Scientist: The target is a VOC family virulence protein from unclassified Candidatus Rokubacteria: MSNLNLDRLDHLVLTVRDVDQTCGFYQRVLGMEIETFGRGRTALRFGRHKINVERAEHPTPIHLCFITNAPLADWVEHLKACGVALRDGPVKRSGAEGPIDSIYLDDPDQNSIEVSTYPAPSQDKR

The starting nanobody, numbered sequentially like the target, is: QWQLVESGGGLVQAGGSLRLSCTASGFTFPINLMGWYRQTAGNEREWVAAITSGGITYYADSVKGRFTISRDNAKNTVYLQMNSLKPEDTAVYYCAARVILSRRTLSFKIYWGQGTPVTVSS

The predicted pose of the binder on its target:
Amino acid sequence: MSNLNLDRLDHLVLTVRDVDQTCGFYQRVLGMEIETFGRGRTALRFGRHKINVERAEHPTPIHLCFITNAPLADWVEHLKACGVALRDGPVKRSGAEGPIDSIYLDDPDQNSIEVSTYPAPSQDKR
Amino acid sequence: QWQLVESGGGLVQAGGSLRLSCTASGFTFPINLMGWYRQTAGNEREWVAAITSGGITYYADSVKGRFTISRDNAKNTVYLQMNSLKPEDTAVYYCAARVILSRRTLSFKIYWGQGTPVTVSS
């Protein structure tokens, strides 16, 4: 028997009321790419990751946290230019690998989208 | 130097039509999405329509069925055909181009045109 492990989260499934509306929002606002395949199946791609998007009449909102390498101030200006309300932040939160700075927005189905950075460590010799 | 040059705005009566154009030039990175936003005084910008480099189109619910976005790849130009115009369509219309800065990371930037005003009188 081999040692068992989970290596990574490969993808998740997001259920939404309107697939085209959601995919358009994530592409315009978050810079994800839309991939269509099969008979009407849709995914959002970003970096090395994938979110499958499926229609549901009564989706339950979830919370998603994405890490960015861009300054959060640039994201704030971008959201303003796109007419997307910033719900909260920048604020400090706890990420999987330690403290993060985060901003929050909502998607069309009220899913909470967190965009976060890990701060570089600093050493103050004084 | 990059440019996004908008044209086609103006004054039109309700029920009328206008065709907006936006020509992109001078971009050193690929544009993968172009589209239109609009803004009225004192309000946030509102997305209207978008078209991918592959020709896939998306529309806001408020304009679906009345507006058509199209592209001419040879001229690097997108068009917004606006039919059955209503007074609530009155706004400054902005062209936007989304550029991919790295295919590895999919980092991107959005560039904005200067805006072209549209007034729909009742």
């Amino acid at each position: 028997m081999s040692n068992l492990n989970l290596d990574r989260l490969d993808h998740l499934v997001l259920t939404v009321r309107d697939v085209d509306q959601t995919c358009g929002f994530y592409q315009r606002v978050l810079g994800m790419e839309i991939e269509t395949f099969g008979r009407g199946r849709t995914a959002l791609r970003f970096g090395r990751h994938k979110i499958n998007v499926e229609r549901a009449e009564h989706p339950t909102p979830i919370h998603l946290c994405f890490i960015t390498n861009a300054p959060l101030a640039d994201w704030v200006e971008h959201l303003k230019a796109c007419g997307v309300a910033l719900r909260d932040g920048p604020v400090k939160r706890s990420g999987a690998e330690g403290p993060i700075d985060s901003i929050y927005l909502d998607d069309p189905d009220q899913n909470s989208i967190e965009v976060s950075t890990y701060p570089a460590p600093s050493q103050d010799k004084r | 130097q990059w440019q996004l040059v908008e044209s086609g705005g103006g004054l039109v009566q309700a029920g009328g039509s206008l065709r907006l154009s936006c020509t992109a030039s001078g971009f050193t990175f690929p544009i993968n999405l172009m589209g239109w936003y609009r803004q009225t005084a004192g309000n946030e910008r509102e997305w209207v329509a978008a078209i991918t480099s592959g020709g896939i189109t998306y529309y806001a619910d408020s304009v679906k069925g009345r507006f058509t976005i199209s592209r001419d790849n040879a001229k690097n130009t997108v068009y917004l055909q606006m039919n059955s115009l209503k007074p609530e369509d009155t706004a400054v219309y902005y062209c936007a181009a989304r550029v991919i800065l790295s295919r590895r990371t999919l980092s991107f930037k959005i560039y904005w045109g200067q805006g072209t005003p549209v007034t729909v009188s009742s």

Colleague: All structures and binding effects here come from prediction, not measurement.

Scientist: How does the I100N variant fare against the starting design?

Colleague: It is predicted to fare far worse. The binder's I100, in CDR3, only grazes target E33, yet with asparagine there the nanobody cannot be placed reliably. So light a contact doesn't explain the loss. The starting design remains our template.

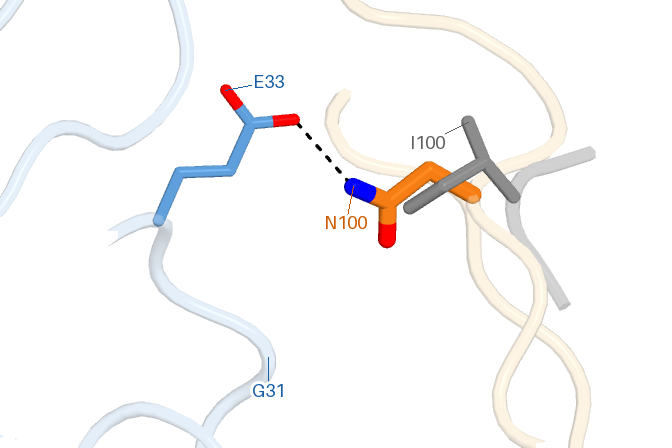
I100N beside target G31 and E33, with the old side chain in gray, the new one in orange and target residues in blue. Each close-up shows one of several predicted models, with close polar atoms joined by dashes; the text counts only contacts that most of the models share.

Scientist: Should I prioritize I110V when choosing binders to make?

Colleague: Yes, predicted binding rises, and this variant becomes the template. In CDR3, I110 rests against H78 on a target helix, while valine, one carbon smaller, just brushes it. The spot may be a little tight for isoleucine.

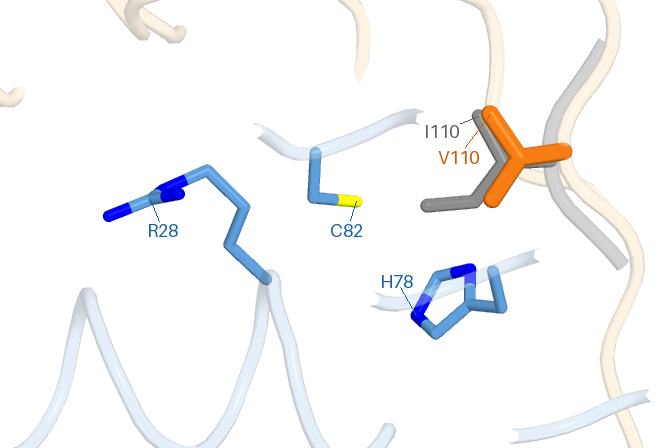
I110V with target R28, H78 and C82.

Scientist: Does I100R raise, lower or preserve binding?

Colleague: It lowers predicted binding. Arginine turns the glancing contact with target E33 into packing and a salt bridge, and the binder's framework R45 gains a contact with target A81. Those gains don't account for the decline. Since asparagine also loses, CDR3 may prefer a hydrophobic residue here for its own shape.

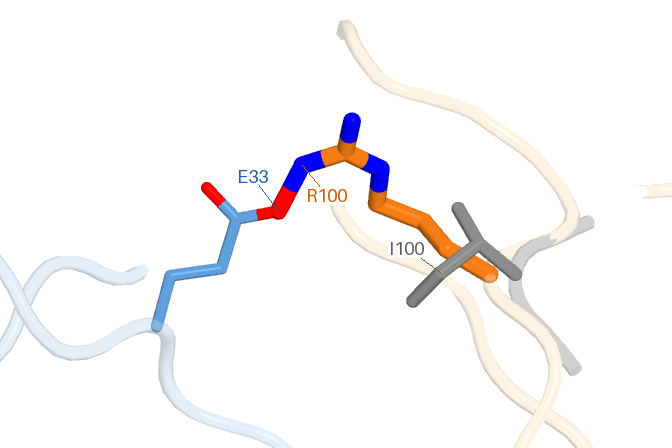
I100R next to target E33.

Scientist: Does binding rise after L33Y?

Colleague: No, it is expected to fall sharply. The binder's L33, in CDR1, lies against target R28, and the tyrosine variant has no dependable docked arrangement. The ring is perhaps too bulky to sit against that helix.

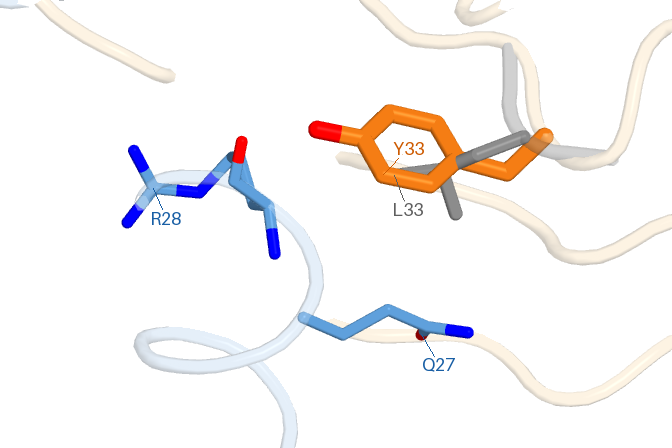
L33Y laid onto the earlier design's pose, with target Q27 and R28.

Scientist: How does F108Y compare with the template?

Colleague: It fares far worse in the predictions. F108 in CDR3 nestles among target L30, G31, W75 and H78. Tyrosine adds only a hydroxyl, but no convincing complex emerges. This largely nonpolar pocket probably lacks the room or a hydrogen-bond partner for it.

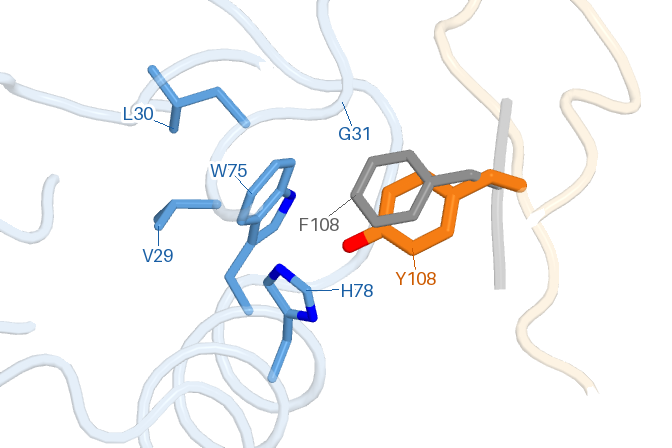
F108Y among target V29, L30, G31, W75 and H78.

Scientist: Is L106I one to prioritize?

Colleague: No, computed binding drops steeply. L106 in CDR3 contacts target E33 and F46, both on strands. Isoleucine keeps F46 but trades E33 for G31. The two side chains are the same size, so branching nearer the backbone may be the problem.

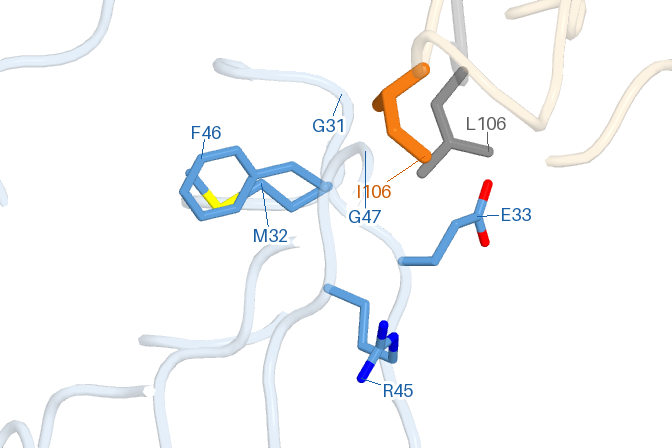
L106I with target G31, M32, E33, R45, F46 and G47.

Scientist: Tell me whether T105Q raises, lowers or preserves binding.

Colleague: It lowers modelled binding. Neither threonine nor glutamine at this CDR3 position touches the target consistently, so the contacts offer no explanation.

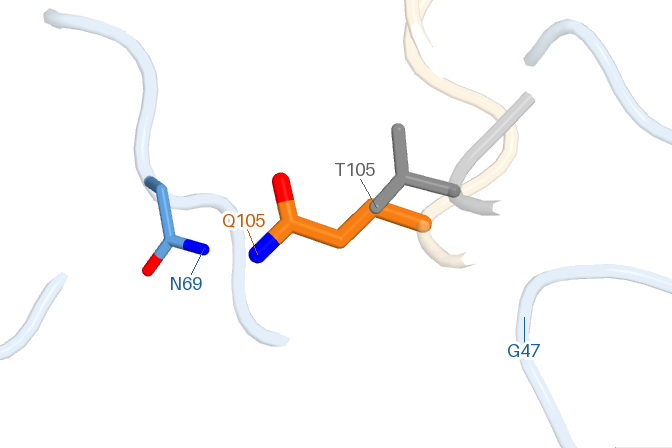
T105Q with target G47 and N69.

Scientist: Does binding go up with F108I?

Colleague: No, it is predicted to fall a long way. Phenylalanine reaches target L30, G31, W75 and H78, whereas isoleucine leaves the binder's placement uncertain. Hydrophobicity alone seems insufficient, and the pocket likely needs the ring's reach and flat face.

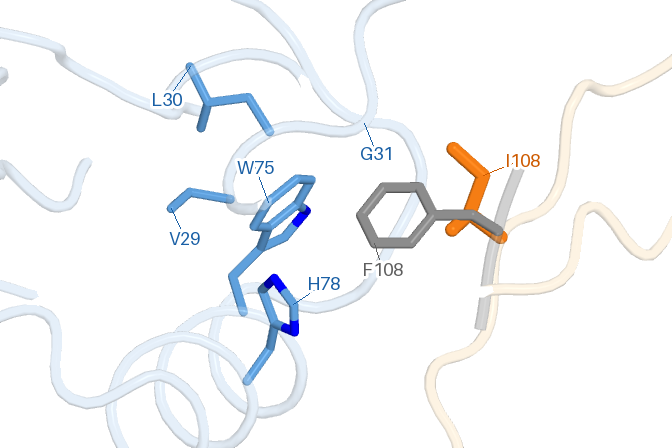
F108I laid onto the earlier design's pose, with target V29, L30, G31, W75 and H78.

Scientist: And how does F108N fare?

Colleague: Far worse, by prediction, again without a trustworthy pose. Asparagine is small and polar, a poor substitute for a ring beside target L30 and W75. Together, the three replacements suggest that this pocket selects for both shape and nonpolar character.

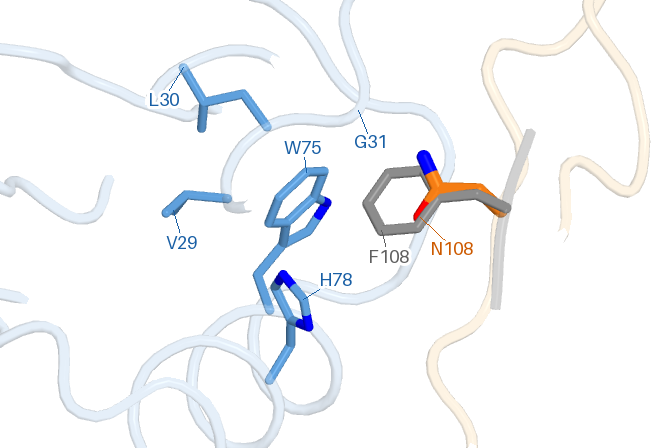
F108N laid onto the earlier design's pose, with target V29, L30, G31, W75 and H78.

Scientist: Should L106V be high on my list?

Colleague: No, expected binding falls. The shorter valine still meets target F46 but loses leucine's contact with target E33. Like isoleucine, it branches at the beta carbon, which supports the idea that leucine's shape suits this site.

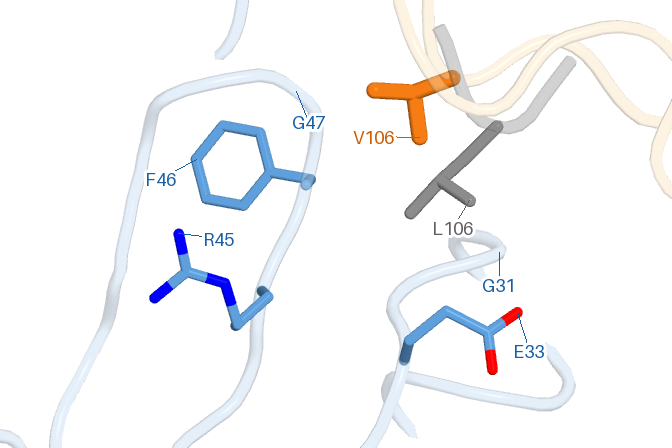
L106V with target G31, E33, R45, F46 and G47.

Scientist: What does N32D do to binding?

Colleague: It lowers it in the predictions. The binder's N32, in CDR1, hydrogen-bonds to target E33, while aspartate makes no lasting contact. Replacing the amide removes a hydrogen-bond donor and adds a negative charge, which the glutamate probably repels.

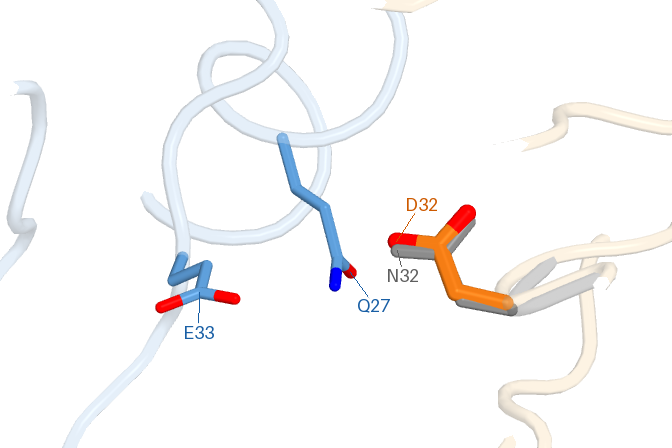
N32D with target Q27 and E33.

Scientist: Does binding rise with L33E in the binder?

Colleague: No, computed binding falls. Glutamate keeps leucine's packing against target R28 and adds a salt bridge to it, but the nanobody docks differently. The charge pair may come at the expense of the overall fit. Taken with tyrosine, this points to a medium-sized nonpolar side chain here.

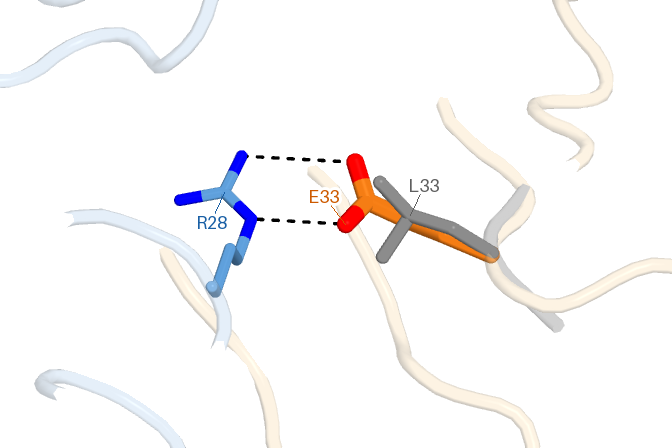
L33E beside target R28, with the old binder laid onto the new pose.

Scientist: How does R98Q fare against the template?

Colleague: It is predicted to fare far better and becomes the template, with I110V retained. R98 in CDR3 lies against target G31 and forms a salt bridge with target E33. Glutamine instead hydrogen-bonds to the backbone of target Q27. Meanwhile, the binder's R103 gains packing against target E33, and its L106 against target G31 and M32. A shorter, neutral side chain plausibly lets CDR3 settle onto that target loop and frees the glutamate for R103.

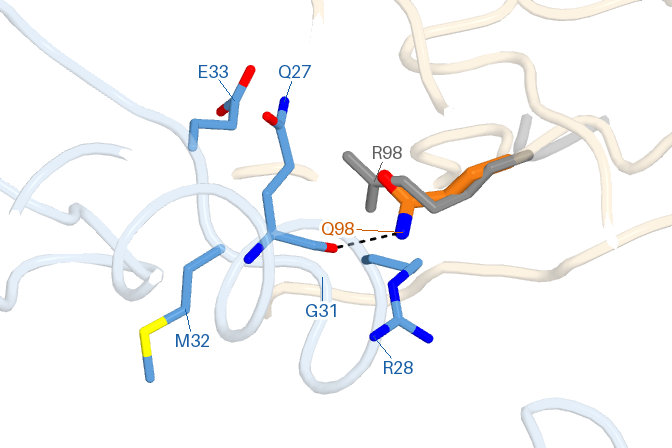
R98Q with target Q27, R28, G31, M32 and E33.

Scientist: Would you prioritize R104E?

Colleague: There is no particular reason to, as predicted binding is about unchanged, and the template stays. R104 in CDR3 skims target G47, and glutamate skims target G47 and R48. Tolerating a charge reversal suggests that this position is peripheral.

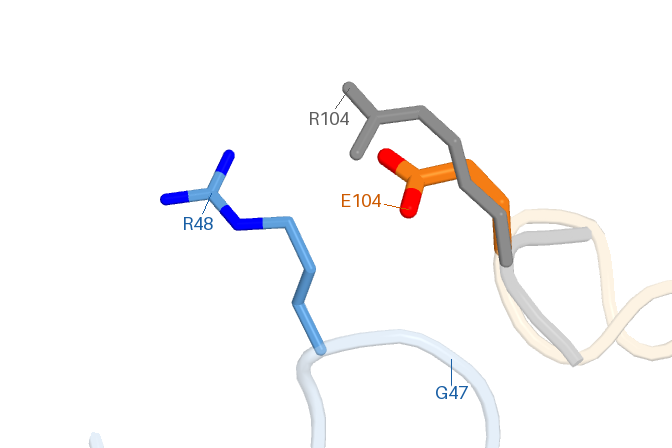
R104E with target G47 and R48.

Scientist: Does V110G raise, lower or preserve binding?

Colleague: It lowers modelled binding. Valine's light touch on target H78 disappears, and so do the contacts of binder L33 with target Q27 and binder R103 with target E33. Glycine may leave CDR3 too flexible. With isoleucine also behind valine, a small side chain seems to suit this spot better than a larger one or none.

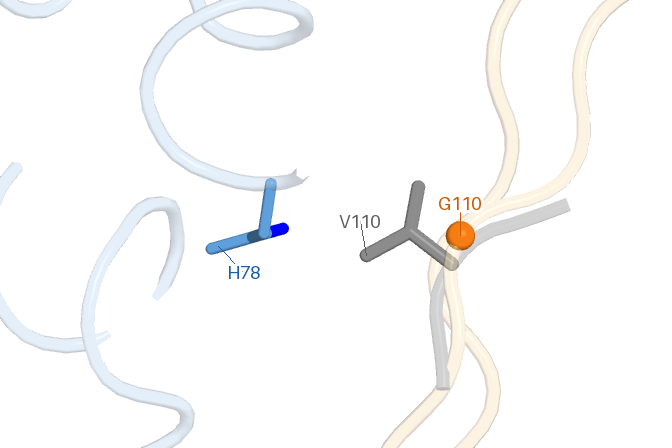
V110G beside target H78.

Scientist: Which design is best overall?

Colleague: The one carrying I110V and R98Q, which has a confidently modelled interface and is predicted to bind far better than the start: QWQLVESGGGLVQAGGSLRLSCTASGFTFPINLMGWYRQTAGNEREWVAAITSGGITYYADSVKGRFTISRDNAKNTVYLQMNSLKPEDTAVYYCAAQVILSRRTLSFKVYWGQGTPVTVSS

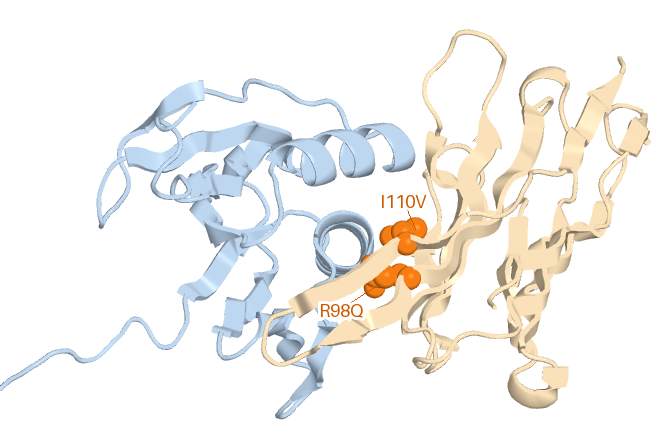
The whole final complex, with the target in pale blue, the binder in pale orange and the side chains from R98Q and I110V as orange spheres.

Scientist: So what does this target want from a binder?

Colleague: The predictions favor precisely shaped hydrophobic residues in CDR3: phenylalanine at 108 for the pocket of target L30, G31, W75 and H78, and leucine at 106 against target G31, M32 and F46. They also favor glutamine at 98 to meet the backbone of target Q27, with binder R103 supplying the salt bridge to target E33, and leucine at 33 against target Q27 and R28. Valine is preferred at 110. The binder's N32, I100 and T105 are worth keeping, though the final contacts don't show why, while 104 accepts either charge.

Other binder aromatics complete the modelled interface, although no variant tests them. Y37 and W47 meet target R28, Y58 meets target D20, G24 and I34, and W112 meets target A81 and C82.

The predictions argue against altering the ring at 108, beta-branching at 106, tyrosine at 33, aspartate at 32 and glycine at 110. They also discourage choosing an edit for a salt bridge alone: adding one at binder position 33 or 100 accompanies weaker predicted binding, while the largest gain comes from an edit that gives one up at 98.